A short helix carrying acidic side chains, next to a strand and loop with exposed nonpolar groups, poses a mixed chemical problem: a binder must cover the greasy surface while replacing the water it strips from charges and backbone. The target bearing this site was the thiamine biosynthesis protein ThiS from Verrucomicrobiota, and the binder was a nanobody. All structures and effects described here are a structural model's predictions, plausible but untested by experiment.

Target sequence: MTITLNGAKREFPGTLTLPDLLEAVGLGGKPVVVEHNQTALLPREIATTVVKDSDVIEIVQITAGG

Starting nanobody: QVQLQESGGGLVQPGGSLRLSCAASGFTISSHIMSWVRQAPEKGLEWVSTILSRGGSTYYKDSVKGRFTVSRDNAKNTLYLQMNSLKPEDAAQYYCARETQFEFPDAVGNIDLRGQGTQVTVSS

Predicted complex (target, then binder):
């Protein structure tokens, strides 16, 4: 599976849930904002989204005080 | 000191089973991405399976899906690979590995800790 993540091509062994993608790139358990194929996701949508081949994903880590 | 030590390899006939163990010391395996990788003679290091830290989701190389199962025992701080229906192409030195990220095309490129390995030999 190949996706575009934050503007760069990334490759994974198969389909991943979005939580698994976050963990795979070192963002597991961290507060993030996710845009999946130009749609901003609500927190519960992040938990249930499956990442598919050719998806375009933008992830921004939320920092304290921001 | 931080270490991984694999065990449980051996000689088995085609169709047989082995269970590999990987004991971790100096860190907690449930807080890390953990993988099994293998190397056959005259071949590069090959990714076999990964278990993620938080949800414990597992991923497998296509050629081992349905035959191999990765798991961990957090109380023993030990990673396992149950290998069933072994084939001659599975013969290799198997390594337990800790990864900083889980990404292709080179899932072995993110290893920051690896054990000495345990040999699996499959012969008729």
């Amino acid at each position: 599976m190949t996706i575009t993540l934050n503007g760069a091509k990334r490759e994974f062994p198969g389909t991943l849930t979005l939580p698994d993608l976050l963990e795979a790139v070192g963002l597991g358990g961290k507060p993030v904002v996710v845009e999946h194929n130009q749609t901003a996701l609500l927190p519960r949508e992040i938990a249930t989204t499956v990442v598919k081949d050719s998806d375009v994903i933008e992830i921004v880590q939320i920092t304290a005080g921001g | 000191q931080v270490q991984l030590q694999e065990s449980g390899g051996g000689l088995v006939q085609p169709g047989g089973s082995l269970r590999l163990s990987c004991a971790a010391s100096g860190f907690t395996i449930s807080s890390h991405i953990m993988s099994w990788v293998r190397q056959a003679p005259e071949k590069g290091l090959e990714w076999v399976s990964t278990i993620l830290s938080r949800g414990g989701s597992t991923y497998y190389k296509d050629s081992v899906k349905g035959r191999f199962t990765v798991s961990r025992d957090n109380a023993k701080n030990t990673l396992y690979l149950q290998m069933n229906s072994l084939k001659p192409e599975d013969a290799a030195q198997y390594y337990c590995a800790r990864e900083t990220q889980f990404e292709f095309p080179d899932a072995v490129g993110n290893i920051d800790l690896r054990g000495q390995g345990t040999q699996v030999t499959v012969s008729s």

Numbering is sequential along each chain, not by an antibody scheme. Every substitution was made in the nanobody, on the best design so far, called the current lead.

The mutant with phenylalanine in place of Leu52, set against the starting design, was a far stronger predicted binder and became the current lead. The starting design had no reliable placement on the target, whereas the new CDR2 ring lay against the target's helix at Asp20, Glu23 and Ala24. A broad, flat ring probably covered this surface better than branched leucine.

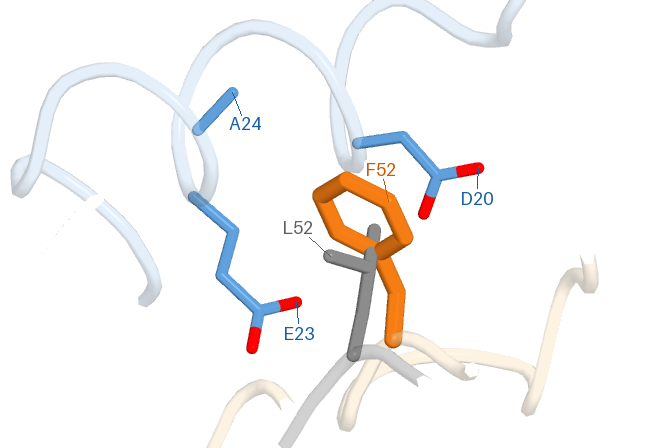
Phenylalanine (orange) in place of Leu52 (gray), with target Asp20, Glu23 and Ala24 (blue). These views use one predicted model apiece and draw its polar contacts as dashes; only those that persist from model to model count as bonds in the text.

With threonine in place of Arg54, tyrosine in place of Gln101 and arginine in place of Phe104, the binder was predicted to underperform the current lead. The original residues had supplied, respectively, a backbone hydrogen bond to target Glu23, contact with target Val25, and cover for target Glu11, Phe12 and Pro13. The mutant could not be placed reliably, and no single substitution could be blamed.

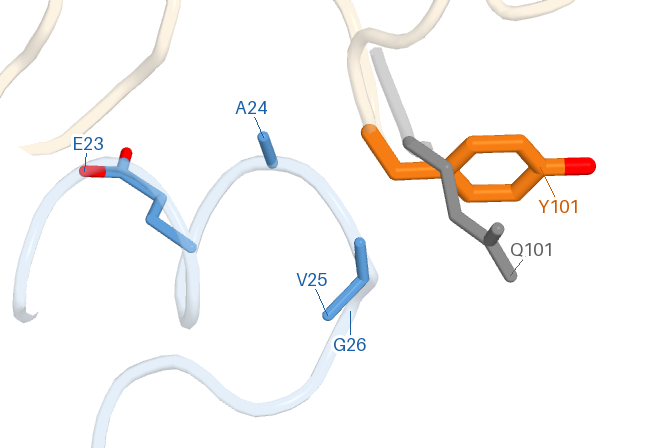
Tyrosine in place of Gln101, with target Glu23, Ala24, Val25 and Gly26.

The mutant with threonine in place of Glu103 looked, in the model, neither better nor worse than the current lead and was not kept. Both CDR3 residues only grazed target Arg10, suggesting that the opposite charges had contributed little.

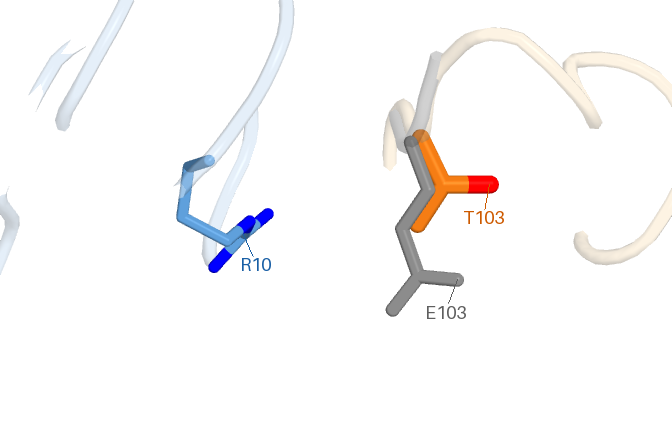
Threonine in place of Glu103, with target Arg10.

The mutant with glycine in place of Ser53, arginine in place of Tyr59 and tyrosine in place of Thr100 was a far weaker predicted binder than the current lead. Ser53 had hydrogen-bonded to target Glu23, Tyr59 had rested on target Pro13 and Leu16 while bonding to Asp20, and Thr100 had brushed target Gly26. No dependable binding arrangement remained, perhaps through lost CDR2 contacts or added bulk at position 100.

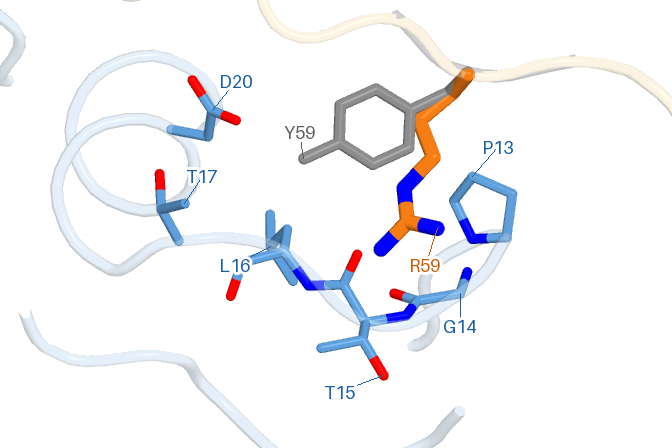
Arginine in place of Tyr59, overlaid on the earlier pose, with target Pro13 through Thr17 and Asp20.

With tyrosine in place of Phe52, the binder was predicted to fall far short of the current lead. Phenylalanine had sat against target Asp20, Glu23 and Ala24, and adding only a hydroxyl left the complex without a well-defined geometry. The hydroxyl may have lacked room, or been costly to withdraw from water.

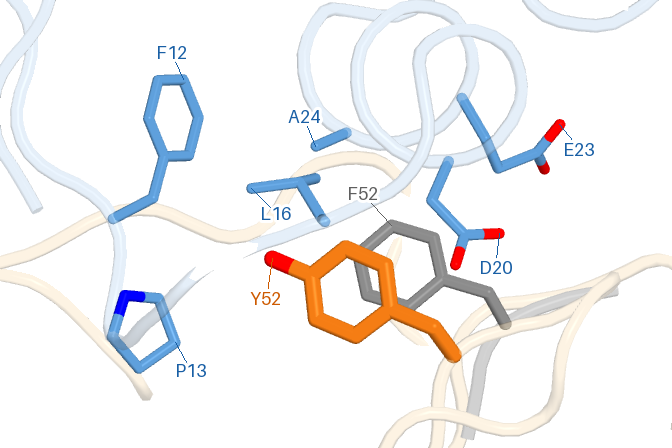
Tyrosine in place of Phe52, with target Phe12, Pro13, Leu16, Asp20, Glu23 and Ala24.

The mutant with tyrosine in place of Phe102 looked like a worse binder than the current lead in the model. Either CDR3 ring contacted target Phe12, Pro13 and Ala24, and a main-chain hydrogen bond with Ala24 persisted. The contacts did not explain the decline, although a hydroxyl may be unwelcome among such nonpolar neighbors.

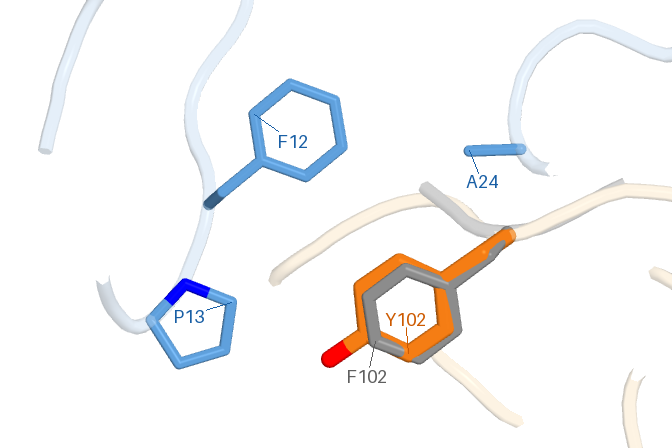
Tyrosine in place of Phe102, with target Phe12, Pro13 and Ala24.

The mutant with threonine in place of both Gln101 and Glu103 and tyrosine in place of Phe104 was computed to be equivalent to the current lead and was set aside. Position 101 shifted its contact from target Val25 to Ala24, position 103 still skimmed target Arg10, and the ring at 104 still covered target Glu11, Phe12 and Pro13.

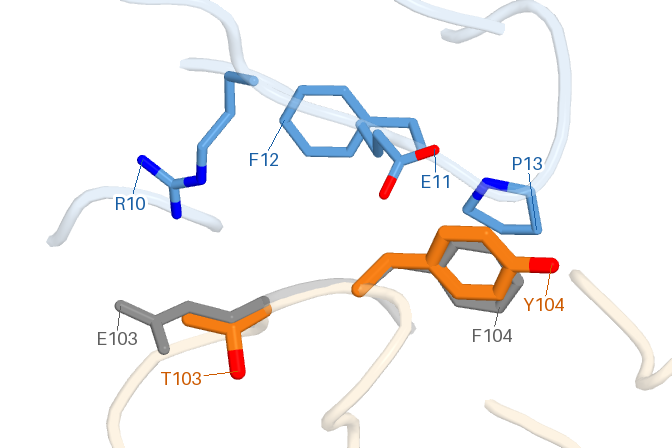
Tyrosine in place of Phe104 and threonine in place of Glu103, with target Arg10 through Pro13.

With threonine in place of both Ser57 and Gln101, the binder was predicted to outbind the current lead and replaced it. Ser57 had simply hydrogen-bonded to target Asp20. Thr57 kept that bond, added another from its own backbone, bonded to the backbone of target Thr17 and pressed against target Leu16 and Asp20. Position 101 again moved from target Val25 to Ala24.

Elsewhere, the backbones of binder Arg54 and Gly55 gained bonds to target Asp20, and that of binder Ile33 to target Glu23, while Phe52 lost contact with target Glu23 and Tyr59 with target Leu16. The extra methyl at 57 may have reseated CDR2, but neither substitution was tested alone.

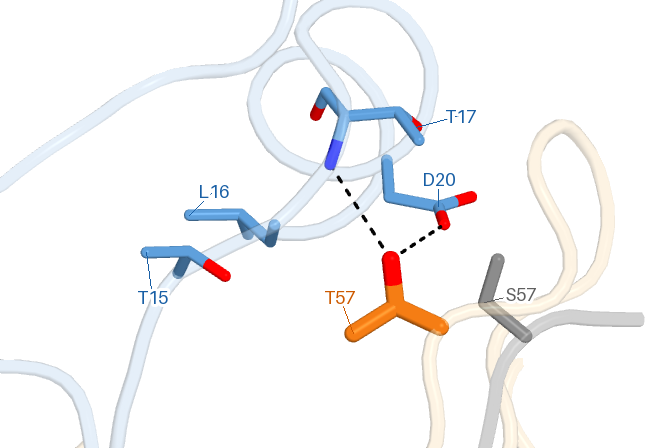
Threonine in place of Ser57, with target Thr15, Leu16, Thr17 and Asp20.

The mutant with asparagine in place of Ser53, valine in place of Arg54 and tyrosine in place of Pro105 looked far worse than the current lead in the model. Ser53 had bonded to target Glu23, Arg54 had met target Pro19 and Asp20, and Pro105 had lightly touched target Glu11. The mutant found no convincing placement, possibly because the new side chains distorted one or both loops.

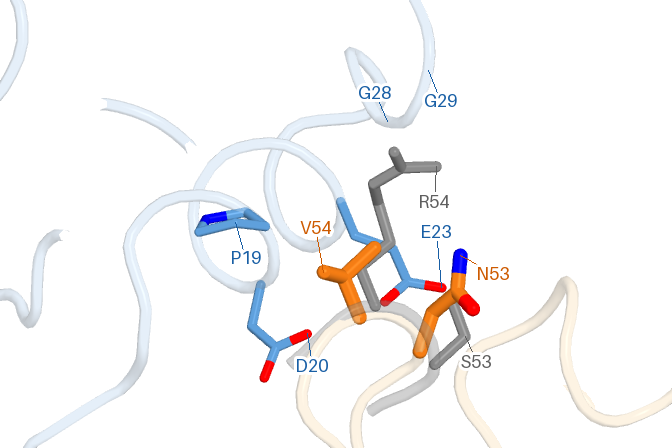
Valine in place of Arg54 and asparagine in place of Ser53, overlaid on the earlier pose, with target Pro19, Asp20 and Glu23.

With tyrosine in place of Phe104, the binder was predicted to match the current lead, which was retained. Ring contacts with target Glu11, Phe12 and Pro13 persisted, though binder Thr57 lost its bond to the backbone of target Thr17. Unlike positions 52 and 102, this one apparently tolerated a hydroxyl.

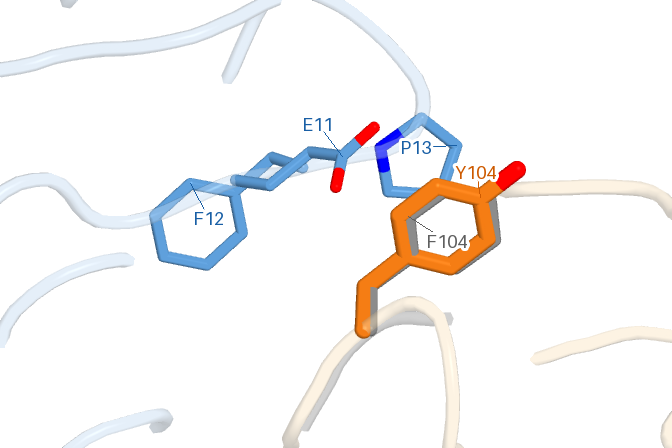
Tyrosine in place of Phe104, with target Glu11, Phe12 and Pro13.

The mutant with tyrosine in place of Phe104 and leucine in place of Val108, set against the current lead, was an equivalent predicted binder and was not adopted. The ring kept its target partners, and neither residue at 108 engaged the target consistently.

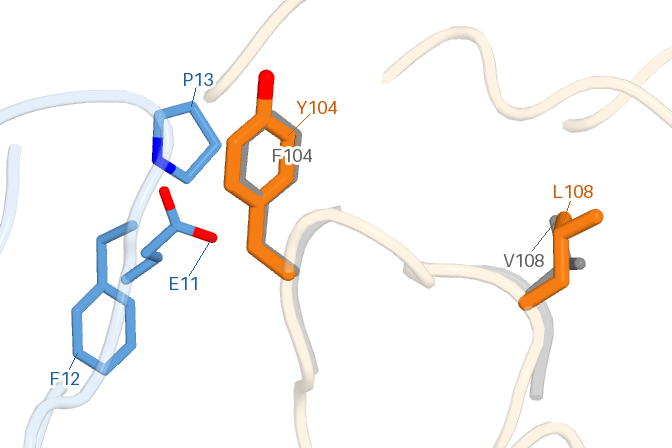
Tyrosine in place of Phe104 and leucine in place of Val108, with target Glu11 through Pro13.

With aspartate in place of Ser53, glutamate in place of Gly55 and arginine in place of Gly56, the binder was predicted to underperform the current lead badly. Ser53 had bonded to target Glu23 and both glycine backbones to target Asp20, but the mutant had no settled position. The new acids may have been repelled by those carboxylates, and replacing glycines may have strained the turn.

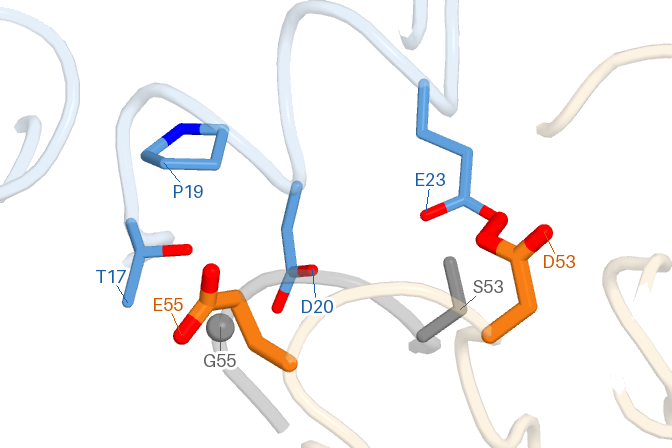
Aspartate in place of Ser53 and glutamate in place of Gly55, with target Thr17, Pro19, Asp20 and Glu23.

The mutant with aspartate in place of both Gly55 and Pro105 and phenylalanine in place of Tyr59 looked far worse than the current lead in the model, and its placement was uncertain. Gly55 had bonded to target Asp20 and Pro105 had grazed target Glu11, so both aspartates risked repulsion. Tyr59 had lain along target Phe12 through Thr15, hydrogen-bonding to the backbone of Gly14 and Thr15, which phenylalanine's side chain cannot do. These possible causes were not separated.

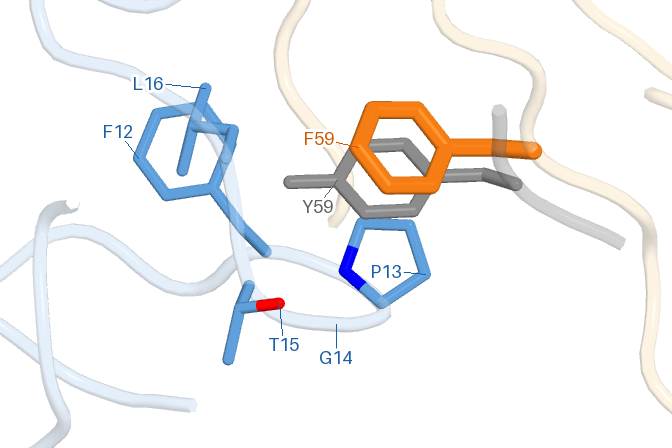
Phenylalanine in place of Tyr59, with target Phe12 through Leu16.

The mutant with alanine in place of Arg54, threonine in place of Glu103 and tyrosine in place of Phe104 was a stronger predicted binder than the current lead and succeeded it. Ala54 preserved the contact with target Pro19 and the backbone bond to Asp20, and gained a backbone bond to target Glu23 as binder Ile33 lost its own. Contacts at 103 and 104 were unchanged. Those substitutions had earlier been neutral, which hinted at a benefit from the small alanine without isolating it.

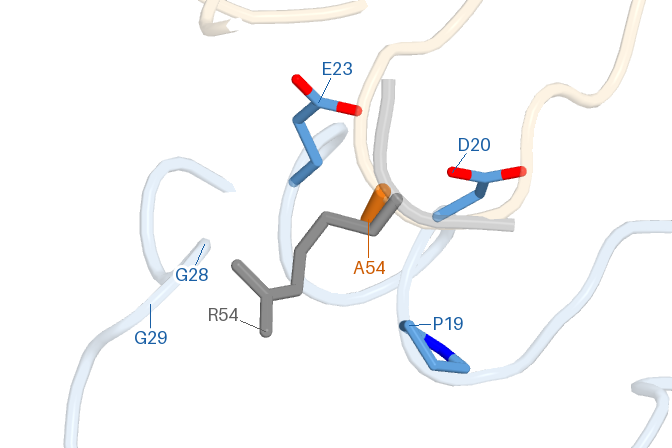
Alanine in place of Arg54, with target Pro19, Asp20 and Glu23.

With glycine in place of Ser53, leucine in place of Val108 and lysine in place of Gly109, the binder was predicted to outbind the current lead, and all three were carried forward. Gly53 gave up serine's side-chain bond to target Glu23 but kept the backbone bond. Binder Ala54 now leaned on that glutamate, while binder Trp47 lost contact with target Pro13. Positions 108 and 109 had no persistent target contact before or after, so the source of the gain remained unclear.

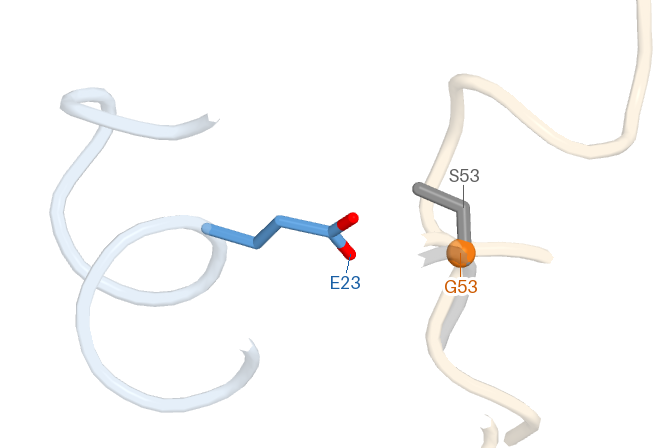
Glycine in place of Ser53, with target Glu23.

The mutant with valine in place of Thr101 and isoleucine in place of Tyr104 looked like a far worse binder than the current lead in the model. Thr101 had fitted against target Ala24 and Val25, whereas valine only skimmed target Glu23 through Gly26. Isoleucine still reached target Glu11, Phe12 and Pro13, though perhaps less snugly than a flat ring. Either substitution, or both, could have been responsible.

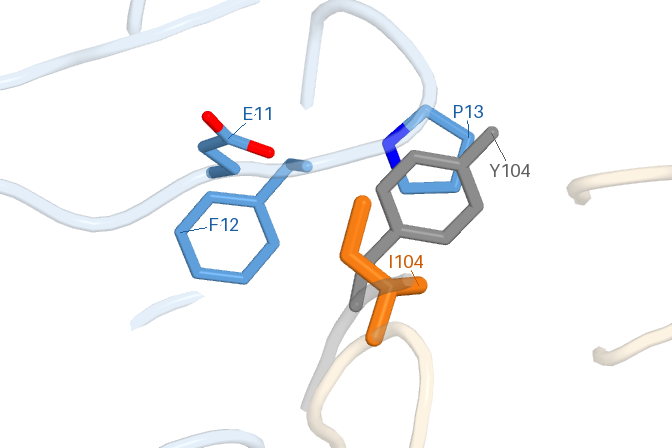
Isoleucine in place of Tyr104, with target Glu11, Phe12 and Pro13.

The best design overall carried Phe52, Gly53, Ala54, Thr57, Thr101, Thr103, Tyr104, Leu108 and Lys109. It had a confidently modelled interface and was predicted to bind far better than the start.

Final nanobody: QVQLQESGGGLVQPGGSLRLSCAASGFTISSHIMSWVRQAPEKGLEWVSTIFGAGGTTYYKDSVKGRFTVSRDNAKNTLYLQMNSLKPEDAAQYYCARETTFTYPDALKNIDLRGQGTQVTVSS

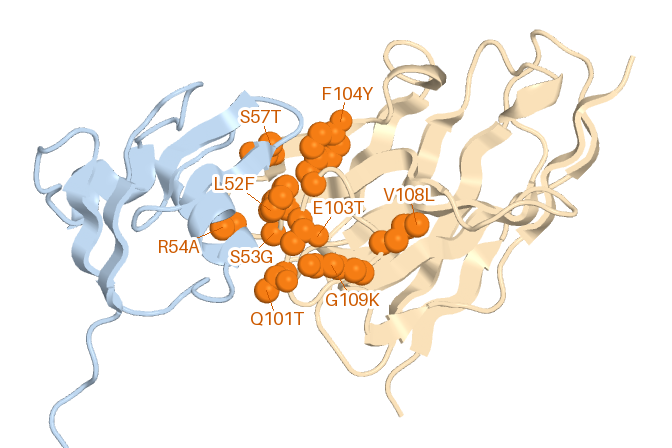
The final complex, with the target pale blue, the binder pale orange and side chains differing from the start as orange spheres.

Overall, the predictions favored a compact CDR2 turn, with glycine or alanine at binder positions 53 to 56 offering backbone hydrogen bonds to target Asp20 and Glu23. Around it they favored phenylalanine at 52 against the helix, threonine at 57 beside target Leu16, Thr17 and Asp20, and tyrosine at 59 bonding to the target's loop backbone. In CDR3 they favored threonine at 101 against target Ala24 and Val25, phenylalanine at 102 on target Phe12, Pro13 and Ala24, and either phenylalanine or tyrosine at 104; position 103 mattered little. The clearest thing to avoid was a ring hydroxyl at 52 or 102. Acidic or bulkier residues in the turn, loss of tyrosine at 59 and a nonaromatic residue at 104 also appeared disfavored, though only in mutants that carried other substitutions.